The binder covers a patch of helices and loops on a glutaredoxin family protein from a Planctomycetia bacterium. This surface offers leucine and valine side chains and accessible backbone, bordered by arginines, glutamates and a histidine.

Target sequence: MVSRLTLYTRAGCHLCEQIEDLVATHAASCRLVDVDADTATRENFGLRVPVLTCGEAVLLEGRIEERELLAVLKSLR

The starting minibinder, 81 residues long: SDEEDLIDFFVDKLQDQHREAEGVDREELRRRFREFARRHPELLEAFREWVRSRGGSPEAKKRLARAMFEAFEEFLRELRQ

Predicted starting complex, target first:
């Protein structure tokens, strides 16, 4: 279900901003989580941002290329 | 080497995730971080523990994450000065 997309991000993260923009353009709905707002989230995802999940499954993380992202988003439609 | 691997790991994360490193040449970041890392040997030790466990030790992963975040805060503060 595409309604369960989450993007883990950090303020000032250039890669995160790029992925956030692409997701906003192509996915309509994605929950954004600031990894620095919570200690446990920071420890788990902070070194890995950007991290795109669907439910608990990690779909993509880190240096995500546009083609990778678009392919994943298309597969979820 | 483990030290060079740490430097690349750290600088990659810095350039990917922290705007404060924007506009600083990668070789300059590497040079500055190498000096920083020599003053903070706990960072390399945490990195080595994680590498030795091949990413399989939750405790080693947690220790590395904590050391890295403390290092990011301090190193970025030094860059701004």
């Amino acid at each position: 279900m595409v309604s369960r997309l989450t993007l883990y991000t950090r303020a000032g993260c250039h890669l995160c901003e790029q992925i956030e923009d692409l997701v906003a353009t192509h996915a309509a709905s994605c929950r954004l989580v600031d990894v620095d707002a919570d200690t446990a989230t920071r420890e788990n995802f902070g070194l890995r941002v950007p991290v795109l999940t669907c439910g608990e499954a990690v779909l993509l993380e880190g240096r995500i290329e546009e083609r990778e992202l678009l392919a994943v988003l298309k597969s979820l439609r | 080497s483990d030290e060079e691997d740490l430097i690349d790991f750290f600088v990659d994360k810095l350039q990917d995730q922290h705007r404060e490193a924007e506009g600083v040449d990668r070789e300059e970041l590497r040079r500055r971080f190498r000096e920083f890392a020599r003053r903070h040997p706990e960072l390399l030790e945490a990195f080595r523990e994680w590498v030795r466990s091949r990413g399989g030790s939750p405790e080693a992963k947690k220790r590395l994450a904590r050391a890295m975040f403390e290092a990011f805060e301090e190193f970025l503060r030094e860059l701004r000065q």

At the start, the binder's first helix and the following loop make hydrogen bonds to the target's backbone and salt bridges to target Arg63. Its fourth helix lies against target Leu47 and pairs with nearby charges.

All structures here are computed, and the effect of each replacement is judged from a prediction of the interface, with nothing measured. Each round alters the incumbent, the best design so far. Residues belong to the binder unless marked as the target's.

## Round 1: Position 17

What happens on changing glutamine 17 to glutamate in the first helix?

Result: Predicted affinity falls sharply. Gln17 rests against target Cys13 and Val49, and hydrogen-bonds to target Arg10 and the backbone of target Leu47 and Val49. The variant cannot be placed reliably. Glutamate has nearly the same shape but lacks the amide NH₂, so donating hydrogen bonds probably matters here.

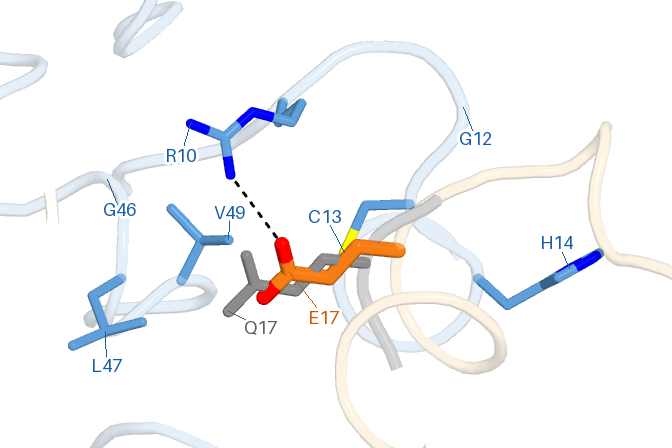
Glutamine 17 (gray, old) to glutamate (orange, new), with target residues including Arg10, Leu47 and Val49 in blue. Each close-up shows one of several predicted models, with close polar atoms joined by dashes; a bond that most other predictions lack is treated as absent in the text.

## Round 2: Positions 16 and 66

How does the design fare with aspartate 16 to glutamate in the first helix and arginine 66 to glutamate in the fourth?

Result: It ranks far lower, with no dependable pose. Asp16 contacts target Leu15 and forms a salt bridge with target Arg63, while Arg66 pairs with target Glu43. The longer acid may fit poorly, or the reversed charge may repel its former partner.

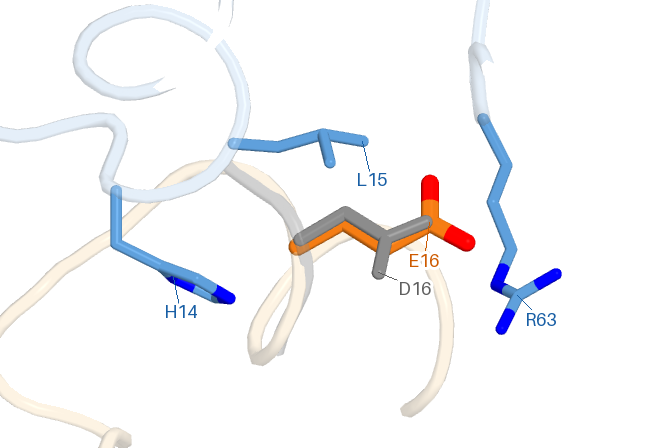
Aspartate 16 to glutamate, with target His14, Leu15 and Arg63.

## Round 3: Positions 13, 19 and 72

What follows from lysine 13 to arginine in the first helix, arginine 19 to glutamine in the loop and phenylalanine 72 to tyrosine in the fourth helix?

Result: Predicted binding is much weaker. Lys13 hydrogen-bonds to the backbone of target Leu47, Phe72 leans on that same residue, and Arg19 meets target Gly12. The new contacts are uncertain, though larger polar groups might crowd the target leucine.

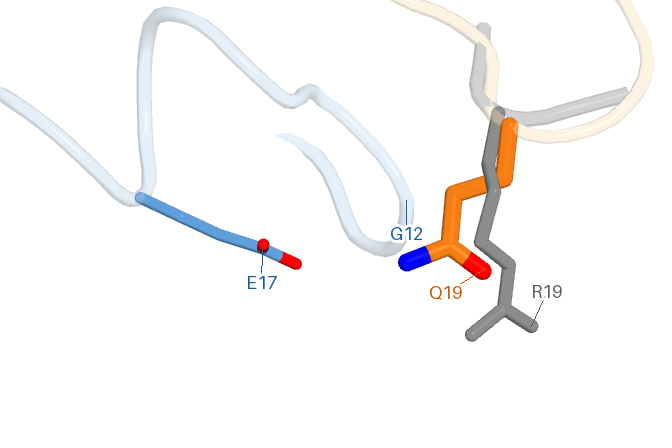
Arginine 19 to glutamine, overlaid on the incumbent's pose, with target Gly12 and Glu17.

## Round 4: Positions 62 and 69

Within the fourth helix, what do lysine 62 to glutamine and phenylalanine 69 to methionine do?

Result: The ranking is about the same, and the incumbent stays. Either residue at 62 only grazes target Glu43. Met69 covers target Arg42, Gly46 and Leu47 as Phe69 does, suggesting that this contact needs no aromatic ring.

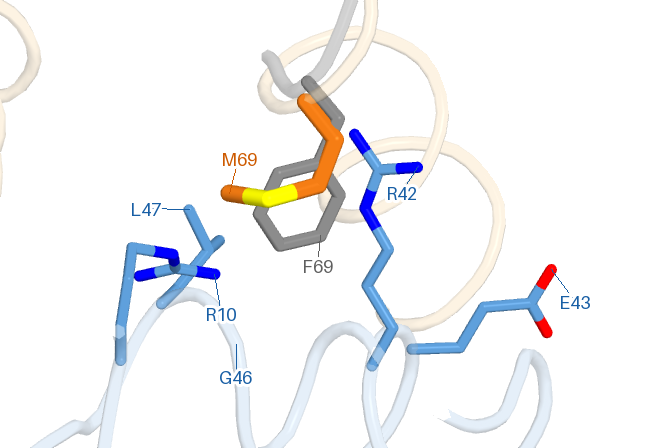
Phenylalanine 69 to methionine, with target Arg42, Gly46 and Leu47.

## Round 5: Positions 19 and 69

What about arginine 19 to asparagine together with phenylalanine 69 to histidine?

Result: The pair is predicted to bind better and becomes the incumbent. Asn19 keeps the backbone-to-backbone bond with target Gly12, adds hydrogen bonds to the backbone of target Gly12 and His14, and nestles against target Cys13 and His14. His69 retains only target Arg42.

Elsewhere, Glu22 gains contact with target His14, Gln17 leaves target Cys13, and Glu73 loses its salt bridge to target Arg42. The short amide's fit to the target backbone plausibly outweighs these losses, but neither replacement is tested alone.

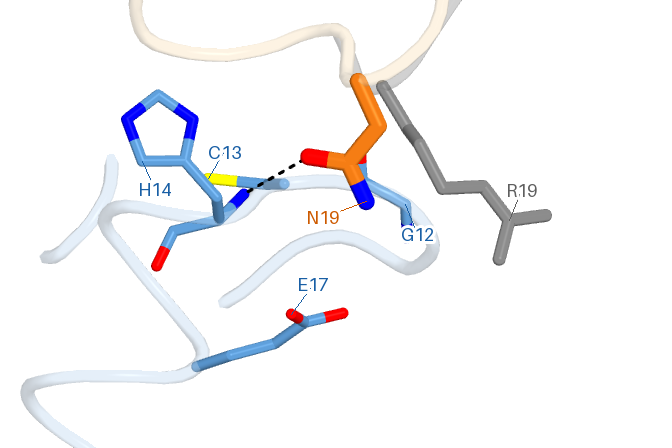
Arginine 19 to asparagine, with target Gly12, Cys13, His14 and Glu17.

## Round 6: Position 70

Does a charge reversal in the fourth helix, glutamate 70 to lysine, matter?

Result: Predicted affinity is essentially unchanged, so Glu70 stays. Neither side chain holds a lasting contact with the target, which probably explains the tolerance. Arg66 gains packing against target Glu43 without evident benefit.

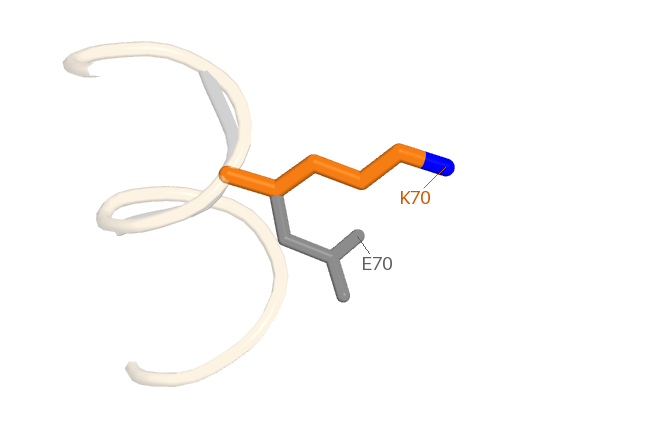
Glutamate 70 to lysine, with no target residue near enough to draw.

## Round 7: Positions 13, 15 and 65

How do lysine 13 to arginine, glutamine 15 to proline and alanine 65 to valine perform together?

Result: The calculation strongly disfavors them and settles on no reliable pose. Gln15 only brushes target His14, but proline could distort the first helix. In the fourth, Ala65 sits against target Glu43 and Leu47, where branched valine may lack room. Disturbing Lys13's hydrogen bond is another possible cause.

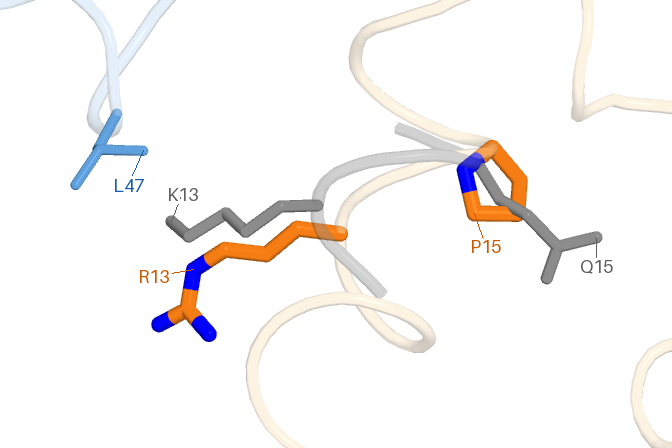
Lysine 13 to arginine and glutamine 15 to proline, with target Leu47.

## Round 8: Positions 12, 22 and 65

What comes of aspartate 12 to lysine in the first helix, glutamate 22 to tyrosine in the loop and alanine 65 to leucine?

Result: The variant is predicted to bind far worse, and its placement is unclear. Asp12 lies near target Arg63, which could repel lysine. Extra bulk might also interfere where Glu22 meets target His14 or Ala65 meets target Glu43 and Leu47.

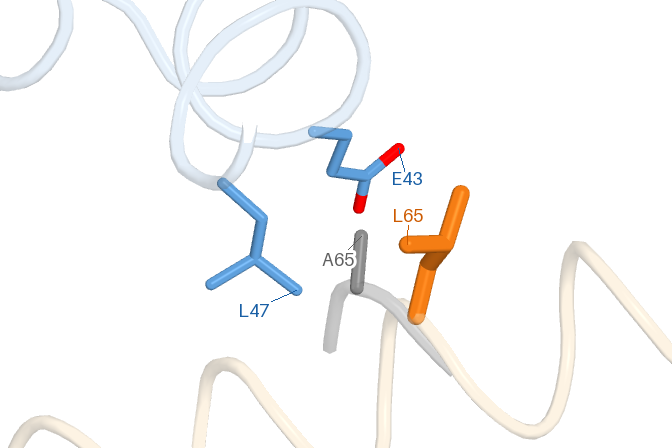
Alanine 65 to leucine, with target Glu43 and Leu47.

## Round 9: Positions 17 and 22

What if two side chains are shortened, glutamine 17 to asparagine and glutamate 22 to aspartate?

Result: Predicted binding is weaker. Asn17 touches target Cys13 but lacks glutamine's hydrogen bonds to target Arg10, Leu47 and Val49, presumably for want of reach. Asp16 and Asn19 also lose some contacts. New hydrogen bonds, from Asp22 to target His14 and from Asp16's backbone to target His14 and Leu15, apparently do not compensate.

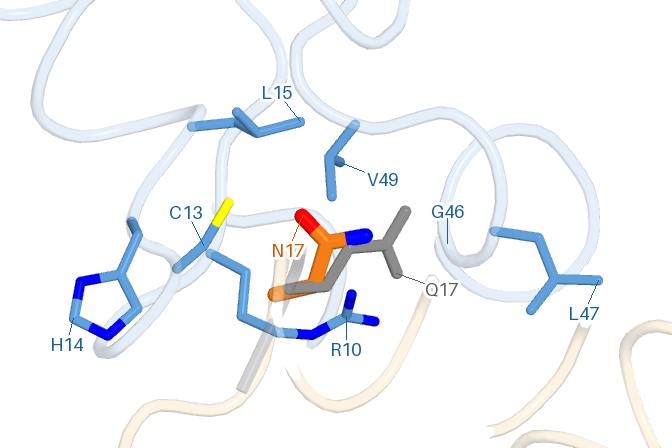
Glutamine 17 to asparagine, with target Arg10, Cys13, Leu47 and Val49.

## Round 10: Positions 17 and 69

Where do glutamine 17 to histidine and histidine 69 to tyrosine leave the design?

Result: It ranks far lower, without a trustworthy pose. A rigid ring probably cannot reproduce Gln17's hydrogen bonds, although the larger tyrosine beside target Arg42 may contribute.

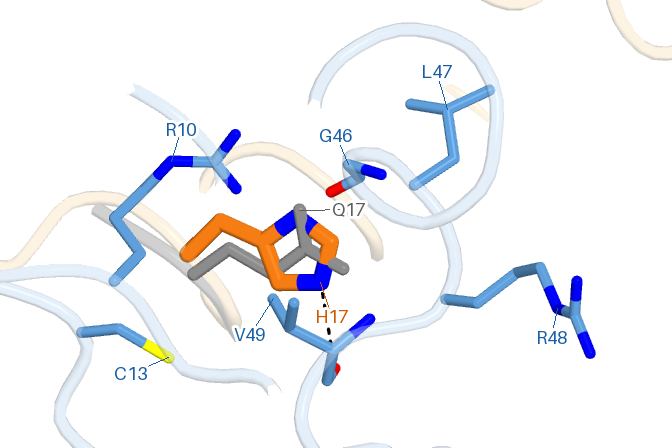
Glutamine 17 to histidine, with target Arg10, Leu47 and Val49.

## Round 11: Positions 22 and 69

What is the effect of glutamate 22 to lysine with histidine 69 to phenylalanine?

Result: Predicted affinity falls. Lys22 still touches target His14, and Phe69 regains target Gly46 and Leu47 alongside Arg42. The contacts do not explain the decline, and broader packing evidently guarantees no gain.

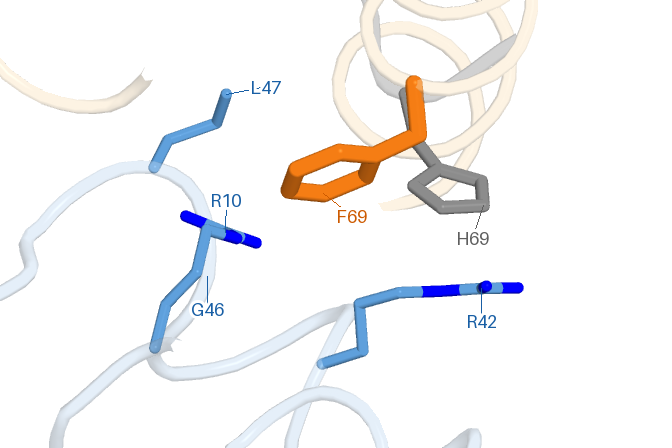
Histidine 69 to phenylalanine, with target Arg42, Gly46 and Leu47.

## Round 12: Position 13

What does lysine 13 to methionine do on its own?

Result: Predicted binding is far weaker, and the pose becomes uncertain. Methionine is similarly long but lacks the charged amine that bonds to the backbone of target Leu47. That tip therefore appears important.

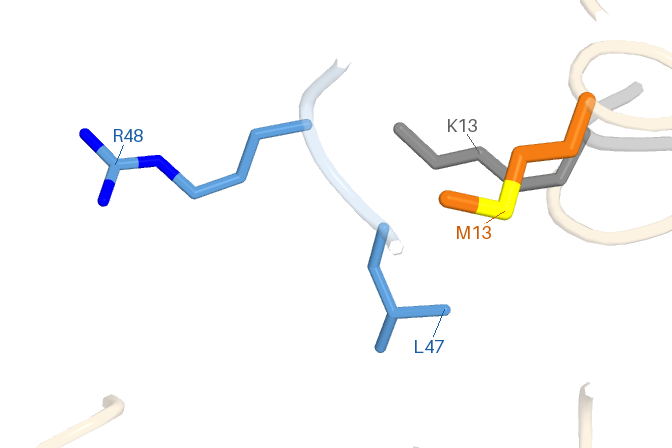
Lysine 13 to methionine, with target Leu47 and Arg48.

## Round 13: Positions 17, 19 and 69

How does the calculation treat glutamine 17 to histidine, asparagine 19 to valine and histidine 69 to glutamate?

Result: The trio is heavily disfavored, leaving no reliable contacts to inspect. It removes two amides that bond to the target's backbone, a likely cost that any attraction between Glu69 and target Arg42 fails to offset.

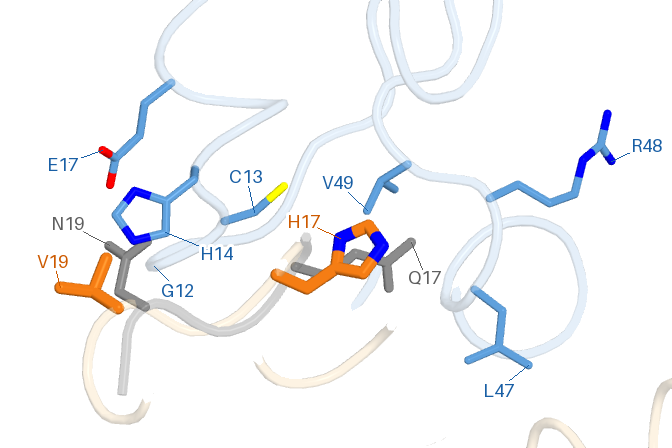
Glutamine 17 to histidine and asparagine 19 to valine, with target Gly12, His14, Leu47 and Val49.

## Round 14: Positions 18, 22 and 51

What happens with histidine 18 to tyrosine and glutamate 22 to leucine in the loop, plus valine 51 to arginine in the third helix?

Result: Predicted affinity rises, and all three are carried forward. His18 only skims target Arg10 and Gly12, whereas Tyr18 lies against that arginine, a common partner for aromatic rings. Leu22 keeps contact with target His14, and His69 now reaches target Gly46 and Leu47. Position 51 has no persistent target contact either way. Better loop packing is a reasonable explanation, though the credit cannot be divided.

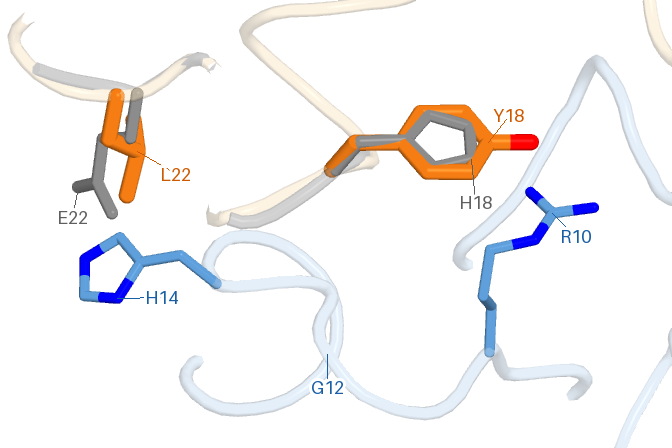
Histidine 18 to tyrosine and glutamate 22 to leucine, with target Arg10, Gly12 and His14.

## Round 15: Positions 13, 62 and 65

How do three hydrophobic replacements fare: lysine 13 to isoleucine, lysine 62 to leucine and alanine 65 to leucine?

Result: The design ranks far lower and has no convincing pose. Isoleucine cannot supply Lys13's hydrogen bond, and Leu65 may crowd target Glu43. Lys62 hardly reaches that glutamate, making its loss a less likely cause.

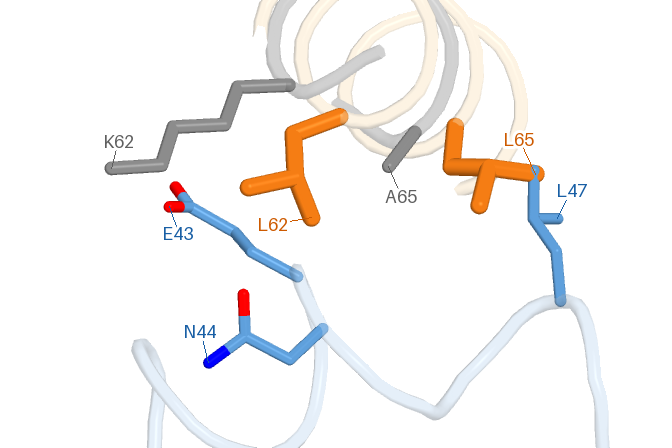
Alanine 65 to leucine and lysine 62 to leucine, overlaid on the incumbent's pose, with target Glu43, Asn44 and Leu47.

## Round 16: Position 73

What follows from removing a charge in the fourth helix, glutamate 73 to glutamine?

Result: Predicted binding is stronger, giving a new incumbent. Glu73 makes only glancing contact with target Arg42, Gln73 has no stable target partner, and His69 loses target Gly46 and Leu47. These contacts do not account for the gain.

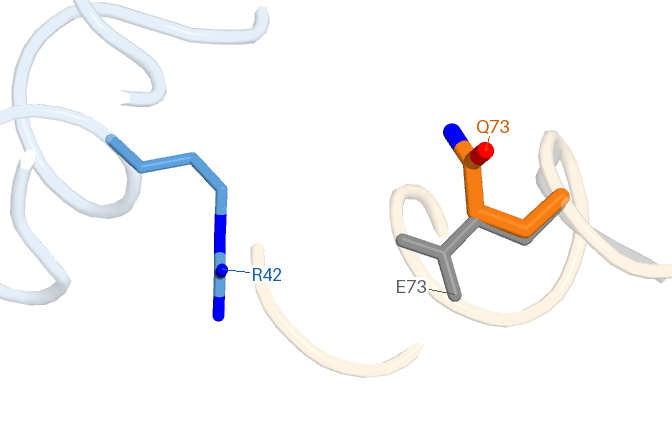
Glutamate 73 to glutamine, with target Arg42.

## What the predictions favor

The best design comes from round 16 and ranks far above the start. It carries Tyr18, Asn19, Leu22, Arg51, His69 and Gln73.

Final sequence: SDEEDLIDFFVDKLQDQYNEALGVDREELRRRFREFARRHPELLEAFREWRRSRGGSPEAKKRLARAMHEAFQEFLRELRQ

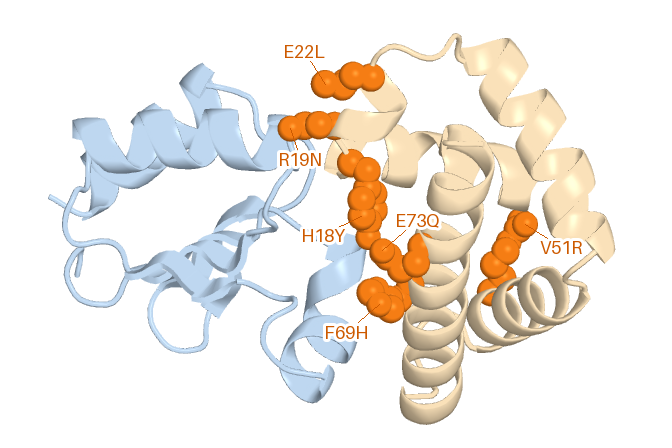
The final complex, with the target pale blue, the binder pale orange and side chains that differ from the start as orange spheres.

The predictions favor polar side chains matched to the target's backbone. The clearest cases are lysine at 13, bonding to target Leu47, and glutamine at 17, bonding to target Leu47 and Val49 as well as Arg10. Every variant that replaces either ranks lower. In the loop, the favored combination has asparagine at 19 against target Gly12 through His14, tyrosine at 18 on target Arg10 and leucine at 22 on target His14, although each arrives with other replacements.

Around this center, the modelled interface places hydrophobic Leu64, Met68 and Phe72 on target Leu47, acidic Asp12 and Asp16 at target Arg63, and basic Arg66 at target Glu43. His69 rests on target Arg42, and neutral glutamine is preferred to glutamate at 73.

On the weaker evidence of combined replacements, the predictions advise against enlarging Ala65, putting proline in the first helix, or reversing the charges at 12 and 66.